# Minibinder substitutions against adenosylmethionine decarboxylase

The target is adenosylmethionine decarboxylase from Vibrionaceae, an enzyme of polyamine synthesis; the sequence may cover only one domain. The site runs from a helix through a loop into a strand, and faces a helical minibinder of 86 residues. All structures and binding effects here are computed and would need confirming by experiment.

Target sequence: MDSRGYHYLIDIKTESPHLNNEKALKDNFNDILNESEFNVVGFLDKKFEGGGGGVTGVFLLSESHLSYHTYPENNYISIDLYTCGKEPKNEDLNKIKIAFSPIEKINISRVERGINGTETKTS

Starting binder: SMEKLNKDELIELAYKLYDEWGFERDENGEPDYDDLAFILAQELVKQDLTEEEKQERIKEVSEEFPEGFYEIFLEYYEGIKKTMAQ

This is the structural model for those sequences.
Amino acid sequence: MDSRGYHYLIDIKTESPHLNNEKALKDNFNDILNESEFNVVGFLDKKFEGGGGGVTGVFLLSESHLSYHTYPENNYISIDLYTCGKEPKNEDLNKIKIAFSPIEKINISRVERGINGTETKTS
Amino acid sequence: SMEKLNKDELIELAYKLYDEWGFERDENGEPDYDDLAFILAQELVKQDLTEEEKQERIKEVSEEFPEGFYEIFLEYYEGIKKTMAQ
Repeated sequence: MDSRGYHYLIDIKTESPHLNNEKALKDNFNDILNESEFNVVGFLDKKFEGGGGGVTGVFLLSESHLSYHTYPENNYISIDLYTCGKEPKNEDLNKIKIAFSPIEKINISRVERGINGTETKTS
Repeated sequence: SMEKLNKDELIELAYKLYDEWGFERDENGEPDYDDLAFILAQELVKQDLTEEEKQERIKEVSEEFPEGFYEIFLEYYEGIKKTMAQ
């Protein structure tokens, strides 16, 4: 099972006041990841001048990565969690929902990667 | 400034929002109770109620739902309350 991976695509419309705050974003995701089974090994972010001050951040994990892109002018964040083998627990996903409260809308899609398990599902 | 919804009104609002968010219902018309609990918790945090009243509302609402709902609802409520206070 050395080639199977999973992509969690998380899209949130949110009234969170932190979408232009790179420190709050980093701290929130870092806390979530540190309470999970994933191991953080690196991080890089950038805040952009245009729009409402959107932030892109990427966590390098032991065999995974988590990235996010915020669009404060649209009250929106996209989150990309790619994992090799192990998947996030419901508790990890619940913490993401909590961190971006109050939420107006959320979509979570799970895509299986790998040669023998490349079925795409949305839900 | 905030509404004071009773148990039945809060549940009704949560189902309305559940459908408006585009969450799916199963073949029997039942919601995903984790998603419903999240919506209930988020709306309860917004209510103009004392903490004691909100804790009682969590118990009252949970009696209308399957075993285990109270724990999920309370967990979401406490987390959302902390987040929104920041």

Initially, binder Trp21 and Phe23 lie along the target strand, Glu104 to Ile106. On binder helix 2, Asp34 and Asp35 pair with target Lys97, while Phe38 and Gln42 meet target Ile103. Binder helix 4 covers the target from Asn94 to Pro102. Each variant is compared with the working design, the best so far.

## Phe38Trp

Phe38Trp greatly reduces predicted binding. Both rings rest against target Lys97 and Ile103, but binder Thr83 loses its hydrogen bond to the backbone of target Ile98. The larger indole may shift how the binder sits.

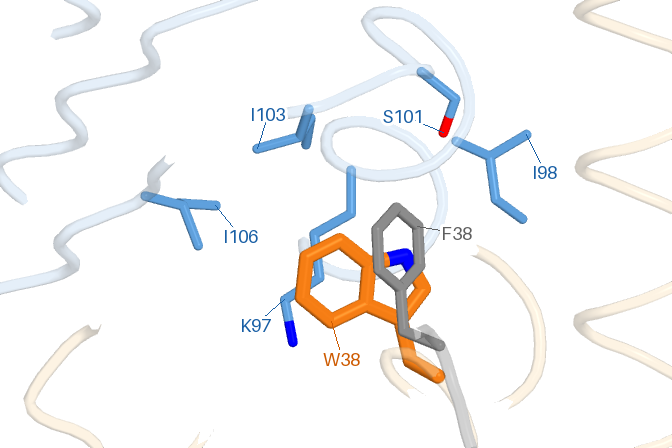
Phe38Trp, with the old side chain gray, the new one orange, and target residues including Lys97 and Ile103 blue. Each close-up shows one of several predicted models, with close polar atoms joined by dashes; some don't hold up in repeat predictions, and the text doesn't count them.

## Asp34His

Asp34His is predicted to impair binding. A salt bridge to target Lys97 gives way to a glancing contact with target Asn94. Either the lost charge or a poorly accommodated ring could be responsible.

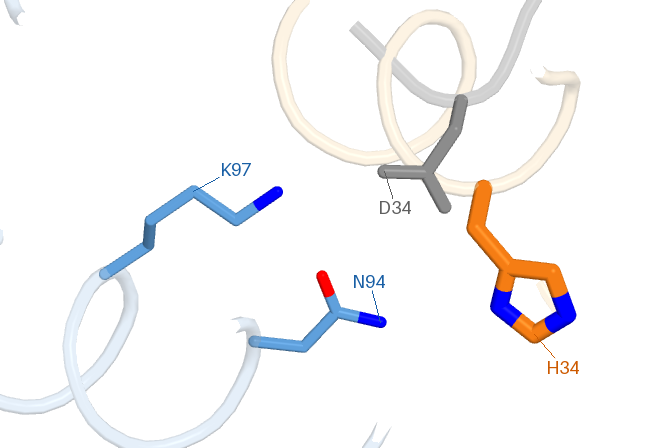
Asp34His beside target Asn94 and Lys97.

## Phe38Trp and Gln42Trp

With Phe38Trp and Gln42Trp, the binder is far less likely to bind, by the model. Gln42 normally touches target Pro102 and Ile103 and hydrogen-bonds to the latter's backbone; this variant cannot be placed reliably. Phe38Trp is damaging alone, so the share due to Gln42Trp is unknown.

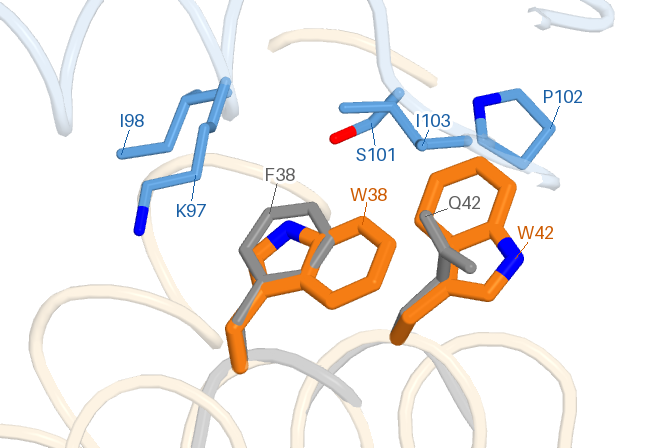
Phe38Trp and Gln42Trp laid onto the earlier design's pose, near target Lys97, Pro102 and Ile103.

## Thr83Met

Thr83Met leaves predicted binding essentially unchanged. This helix 4 position trades its hydrogen bond to the target Ile98 backbone for packing against target Ala99, perhaps an even exchange. Threonine stays.

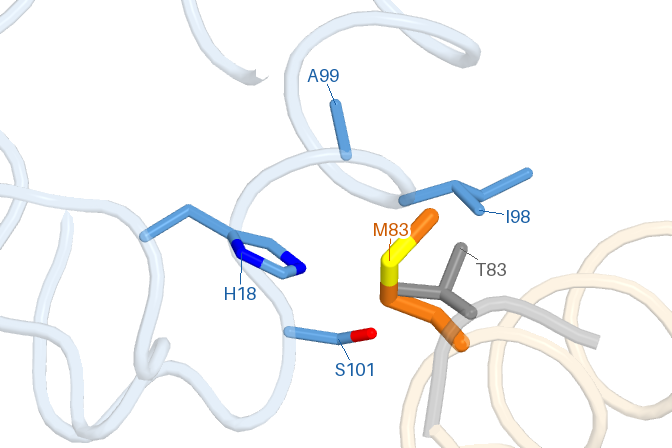
Thr83Met with target Ile98 and Ala99.

## Phe38Val

Predicted binding falls sharply with Phe38Val. Valine loses target Ile103 and only grazes Lys97. Binder Ile80 picks up target Ile98, but binder Thr83 loses its hydrogen bond there. Hydrophobicity without the ring's reach appears insufficient.

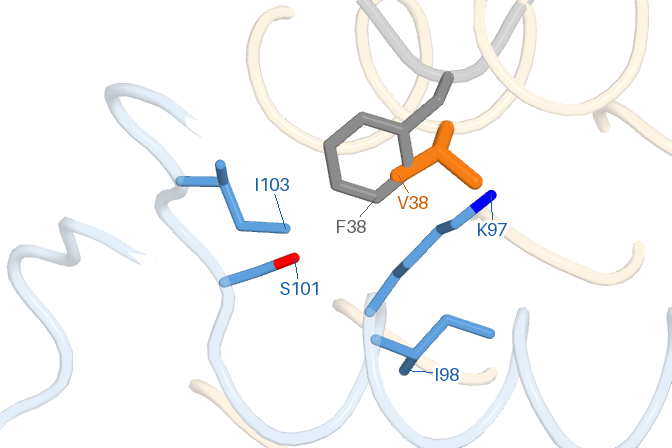
Phe38Val facing target Lys97 and Ile103.

## Tyr76Glu

Tyr76Glu, on helix 4, reduces predicted binding. Tyrosine hydrogen-bonds to target Asn94 and Lys97 and lies against Asn94 and Ile98. Glutamate retains only the Asn94 hydrogen bond, suggesting that the ring's packing matters.

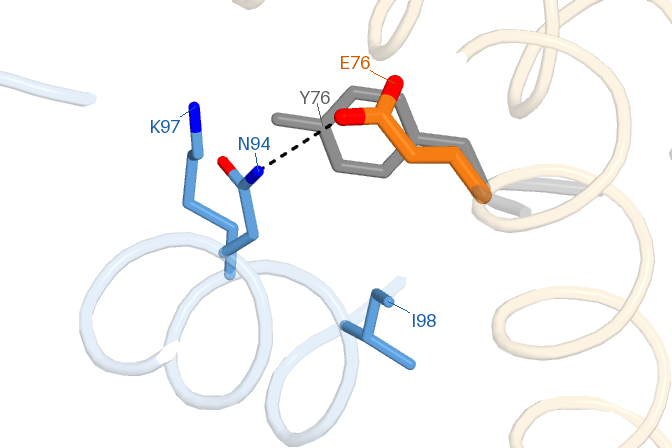
Tyr76Glu with target Asn94, Lys97 and Ile98.

## Thr83Val

Thr83Val makes little difference to predicted binding and is not adopted. Valine, similar in shape but lacking the hydroxyl, contacts target Ile98 and Ala99. Again, nonpolar contact seems able to replace the hydrogen bond.

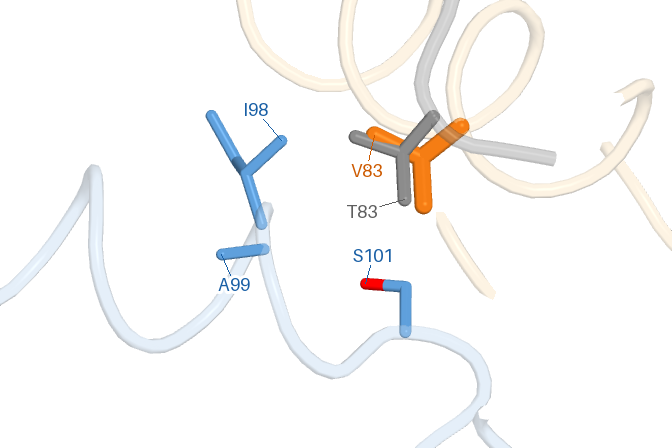
Thr83Val near target Ile98, Ala99 and Ser101.

## Lys46Tyr and Thr83Phe

Together, Lys46Tyr and Thr83Phe are predicted to impair binding. On helix 2, Tyr46 firms up a marginal contact with target Pro102, while Phe83 reaches target His18, Asn28, Ile98 and Ala99. Binder Gln42 gains a hydrogen bond to target Ser101. However, binder Ile80 and Met84 lose target Ser101 and Pro102, respectively. Added bulk may displace helix 4, though neither substitution is tested alone.

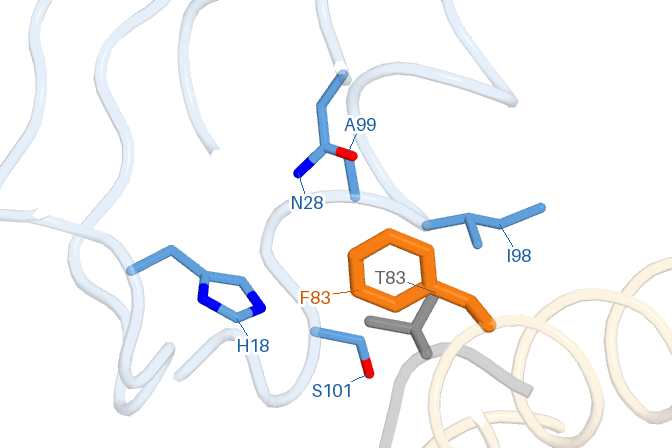
Thr83Phe among target His18, Asn28, Ile98 and Ala99.

## Phe38Asn and Tyr76Thr

Combining Phe38Asn with Tyr76Thr severely reduces predicted binding, and no dependable complex emerges. Small polar residues replace the rings covering target Ile103 and Ile98, probably removing too much nonpolar surface. Their individual effects cannot be separated.

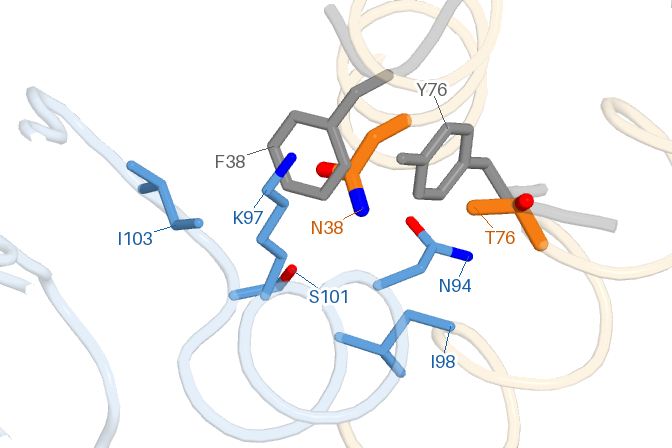
Phe38Asn and Tyr76Thr with target Asn94, Lys97, Ile98 and Ile103.

## Gln42Arg

By the model, Gln42Arg makes binding much less likely and leaves the binder's position uncertain. Longer, charged arginine may be unable to reproduce glutamine's hydrogen bond to the target Ile103 backbone.

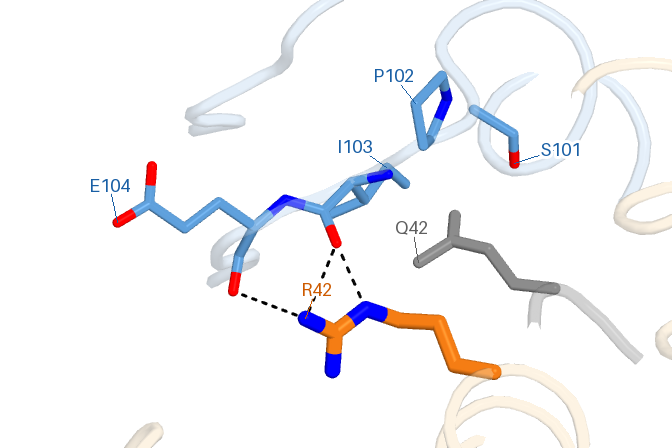
Gln42Arg beside target Pro102 and Ile103.

## Gln42Ile

Gln42Ile is predicted to impair binding heavily, also without a reliable placement. Isoleucine's side chain cannot hydrogen-bond at all. Taken with arginine, this suggests that the target loop suits an amide of glutamine's length.

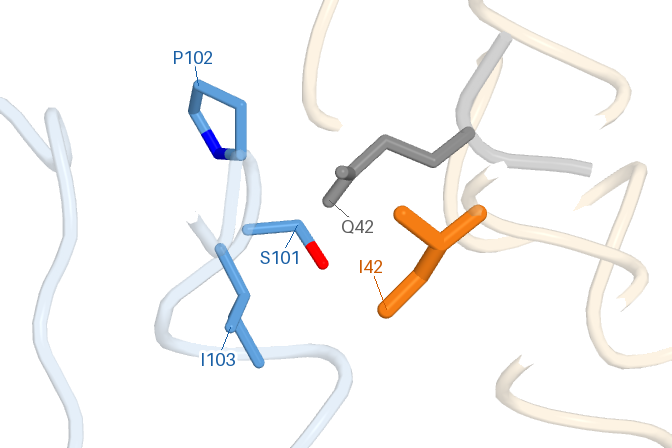
Gln42Ile with target Ser101, Pro102 and Ile103.

## Glu75Tyr and Ile80Val

Predicted binding is improved by Glu75Tyr with Ile80Val, and both helix 4 substitutions enter the working design. Glu75 hardly reaches target Ile98, whereas tyrosine lies against it and target Asn94. Val80 preserves isoleucine's contact with target Ser101. Better coverage of the target helix is a plausible cause, but the gain belongs to the pair.

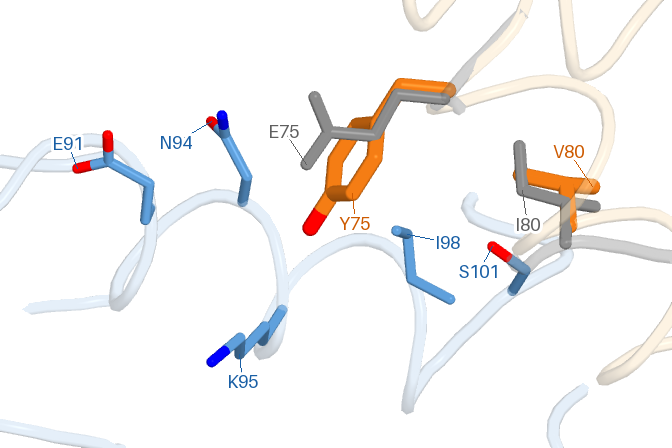
Glu75Tyr and Ile80Val near target Asn94, Ile98 and Ser101.

## Asp34Ser

With Asp34Ser, predicted binding is about the same, so aspartate remains. Like histidine, serine gives up the salt bridge to target Lys97 and merely brushes target Asn94. The bridge therefore looks dispensable here, and histidine's penalty may reflect its bulk, although the two backgrounds differ.

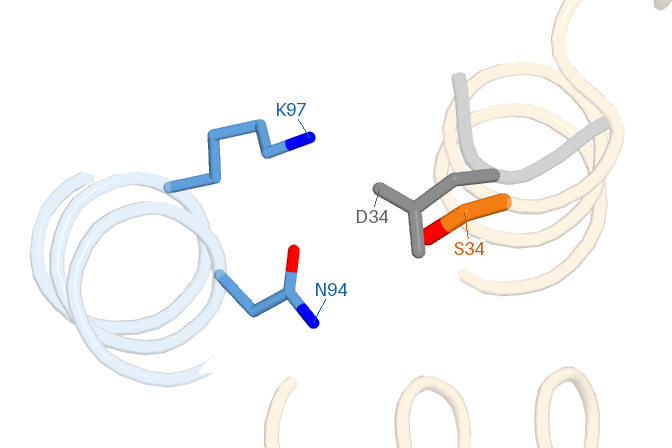
Asp34Ser beside target Asn94 and Lys97.

## Phe38Glu

Phe38Glu greatly reduces predicted binding, leaving no trustworthy bound arrangement. Although target Lys97 offers a positive charge, a carboxylate is probably a poor replacement for a ring against nonpolar target Ile103.

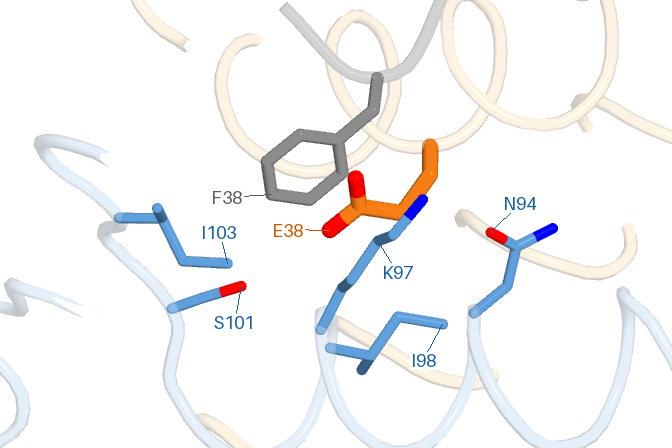
Phe38Glu with target Lys97, Ile98 and Ile103.

## Phe38Asp

The Phe38Asp variant is far less likely to bind, by the model, and its placement is unresolved. Aspartate presumably combines the cost of burying a charge with too little reach to replace the ring.

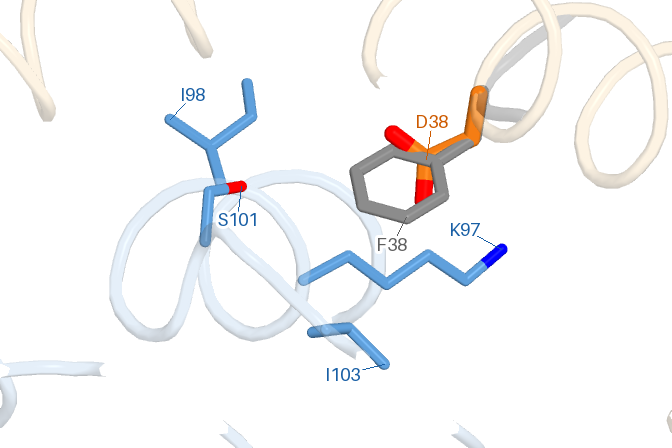
Phe38Asp laid onto the earlier design's pose, near target Lys97 and Ile103.

## Tyr76Phe

Tyr76Phe is predicted to improve binding and is carried forward. The ring stays against target Asn94 and Ile98 but loses its Asn94 hydrogen bond and its contact with target Lys97. Binder Asp34 also loses its salt bridge. These losses do not explain the gain; possibly the hydroxyl costs more to desolvate than its bond returns.

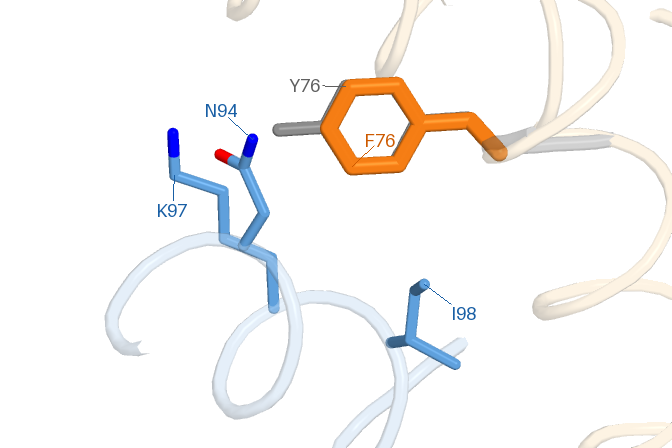
Tyr76Phe facing target Asn94, Lys97 and Ile98.

## Trp21Ile

Trp21Ile, on helix 1, improves predicted binding and joins the working design. Tryptophan spans target Ile103 to Ile106 and hydrogen-bonds to the Glu104 backbone. Isoleucine touches target Glu104 and Lys105, while its own backbone hydrogen-bonds to that of target Ile106.

Binder Glu20 adds a backbone hydrogen bond to target Lys105. Binder Phe23 and Phe38 gain target Lys97 and Ser101, respectively, though binder Gln42 loses its packing against target Ile103. The smaller side chain may let the main chain approach the target strand more closely.

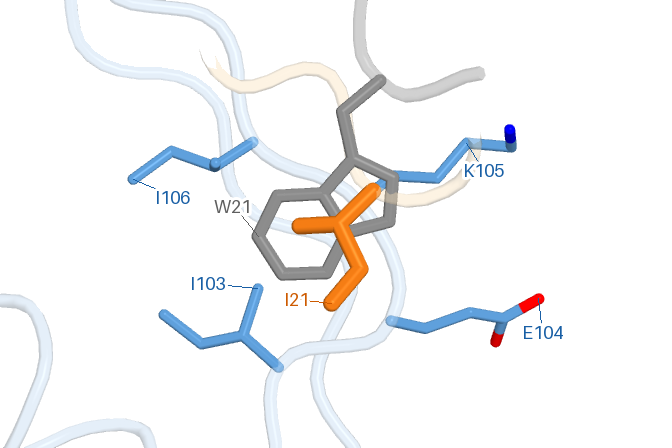
Trp21Ile along target Ile103, Glu104, Lys105 and Ile106.

## Phe38Asp with Ile21 and Phe76 in place

In this background, Phe38Asp reduces predicted binding, though less severely than before. The complex persists in the model, but the ring's packing against target Lys97, Ser101 and Ile103 dwindles to faint contact, while binder Met84 gains target Ser101. The revised interface may cushion the loss. Phenylalanine is retained.

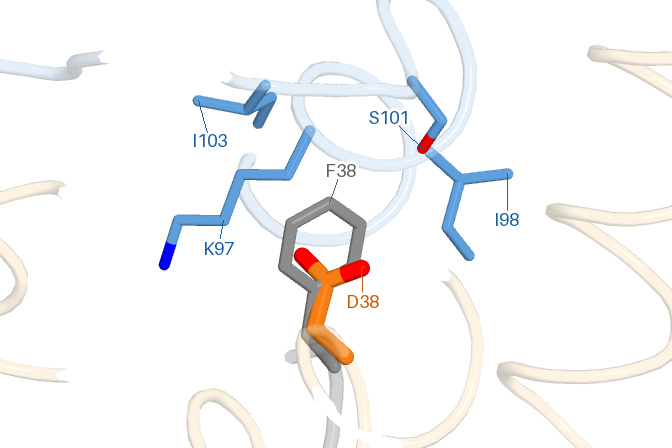
Phe38Asp with target Lys97, Ser101 and Ile103.

## The resulting design: Trp21Ile, Glu75Tyr, Tyr76Phe and Ile80Val

The best design carries these four substitutions. Its predicted binding is greatly improved over the start, and its interface is modelled with confidence.

Final binder: SMEKLNKDELIELAYKLYDEIGFERDENGEPDYDDLAFILAQELVKQDLTEEEKQERIKEVSEEFPEGFYEIFLYFYEGVKKTMAQ

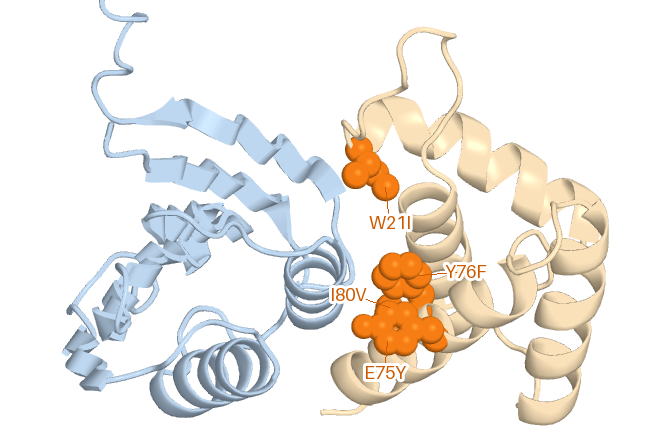
The whole final complex, with the target pale blue, the binder pale orange and side chains that differ from the start as orange spheres.

## What this target wants from a binder

The predictions favor a binder centred on Phe38, against target Lys97, Ser101 and Ile103, and Gln42, bonded to the target Ile103 backbone. Larger, smaller or acidic residues at 38 are best avoided, as are arginine and isoleucine at 42.

Over target Ile98, they favor aromatic cover: phenylalanine ahead of tyrosine at binder position 76, with glutamate poorer still, and Tyr75, tested only alongside Val80. At the target strand, they prefer binder Ile21 to tryptophan, with backbone hydrogen bonds to target Lys105 and Ile106 and support from binder Phe23.

The periphery is more permissive in the model. Binder position 83 accepts threonine, valine or methionine, although Phe83 combined with Tyr46 is disfavored. Position 34 accepts aspartate or serine, but fares worse with histidine. Binder Asp35 keeps its salt bridge to target Lys97, and its importance remains untested.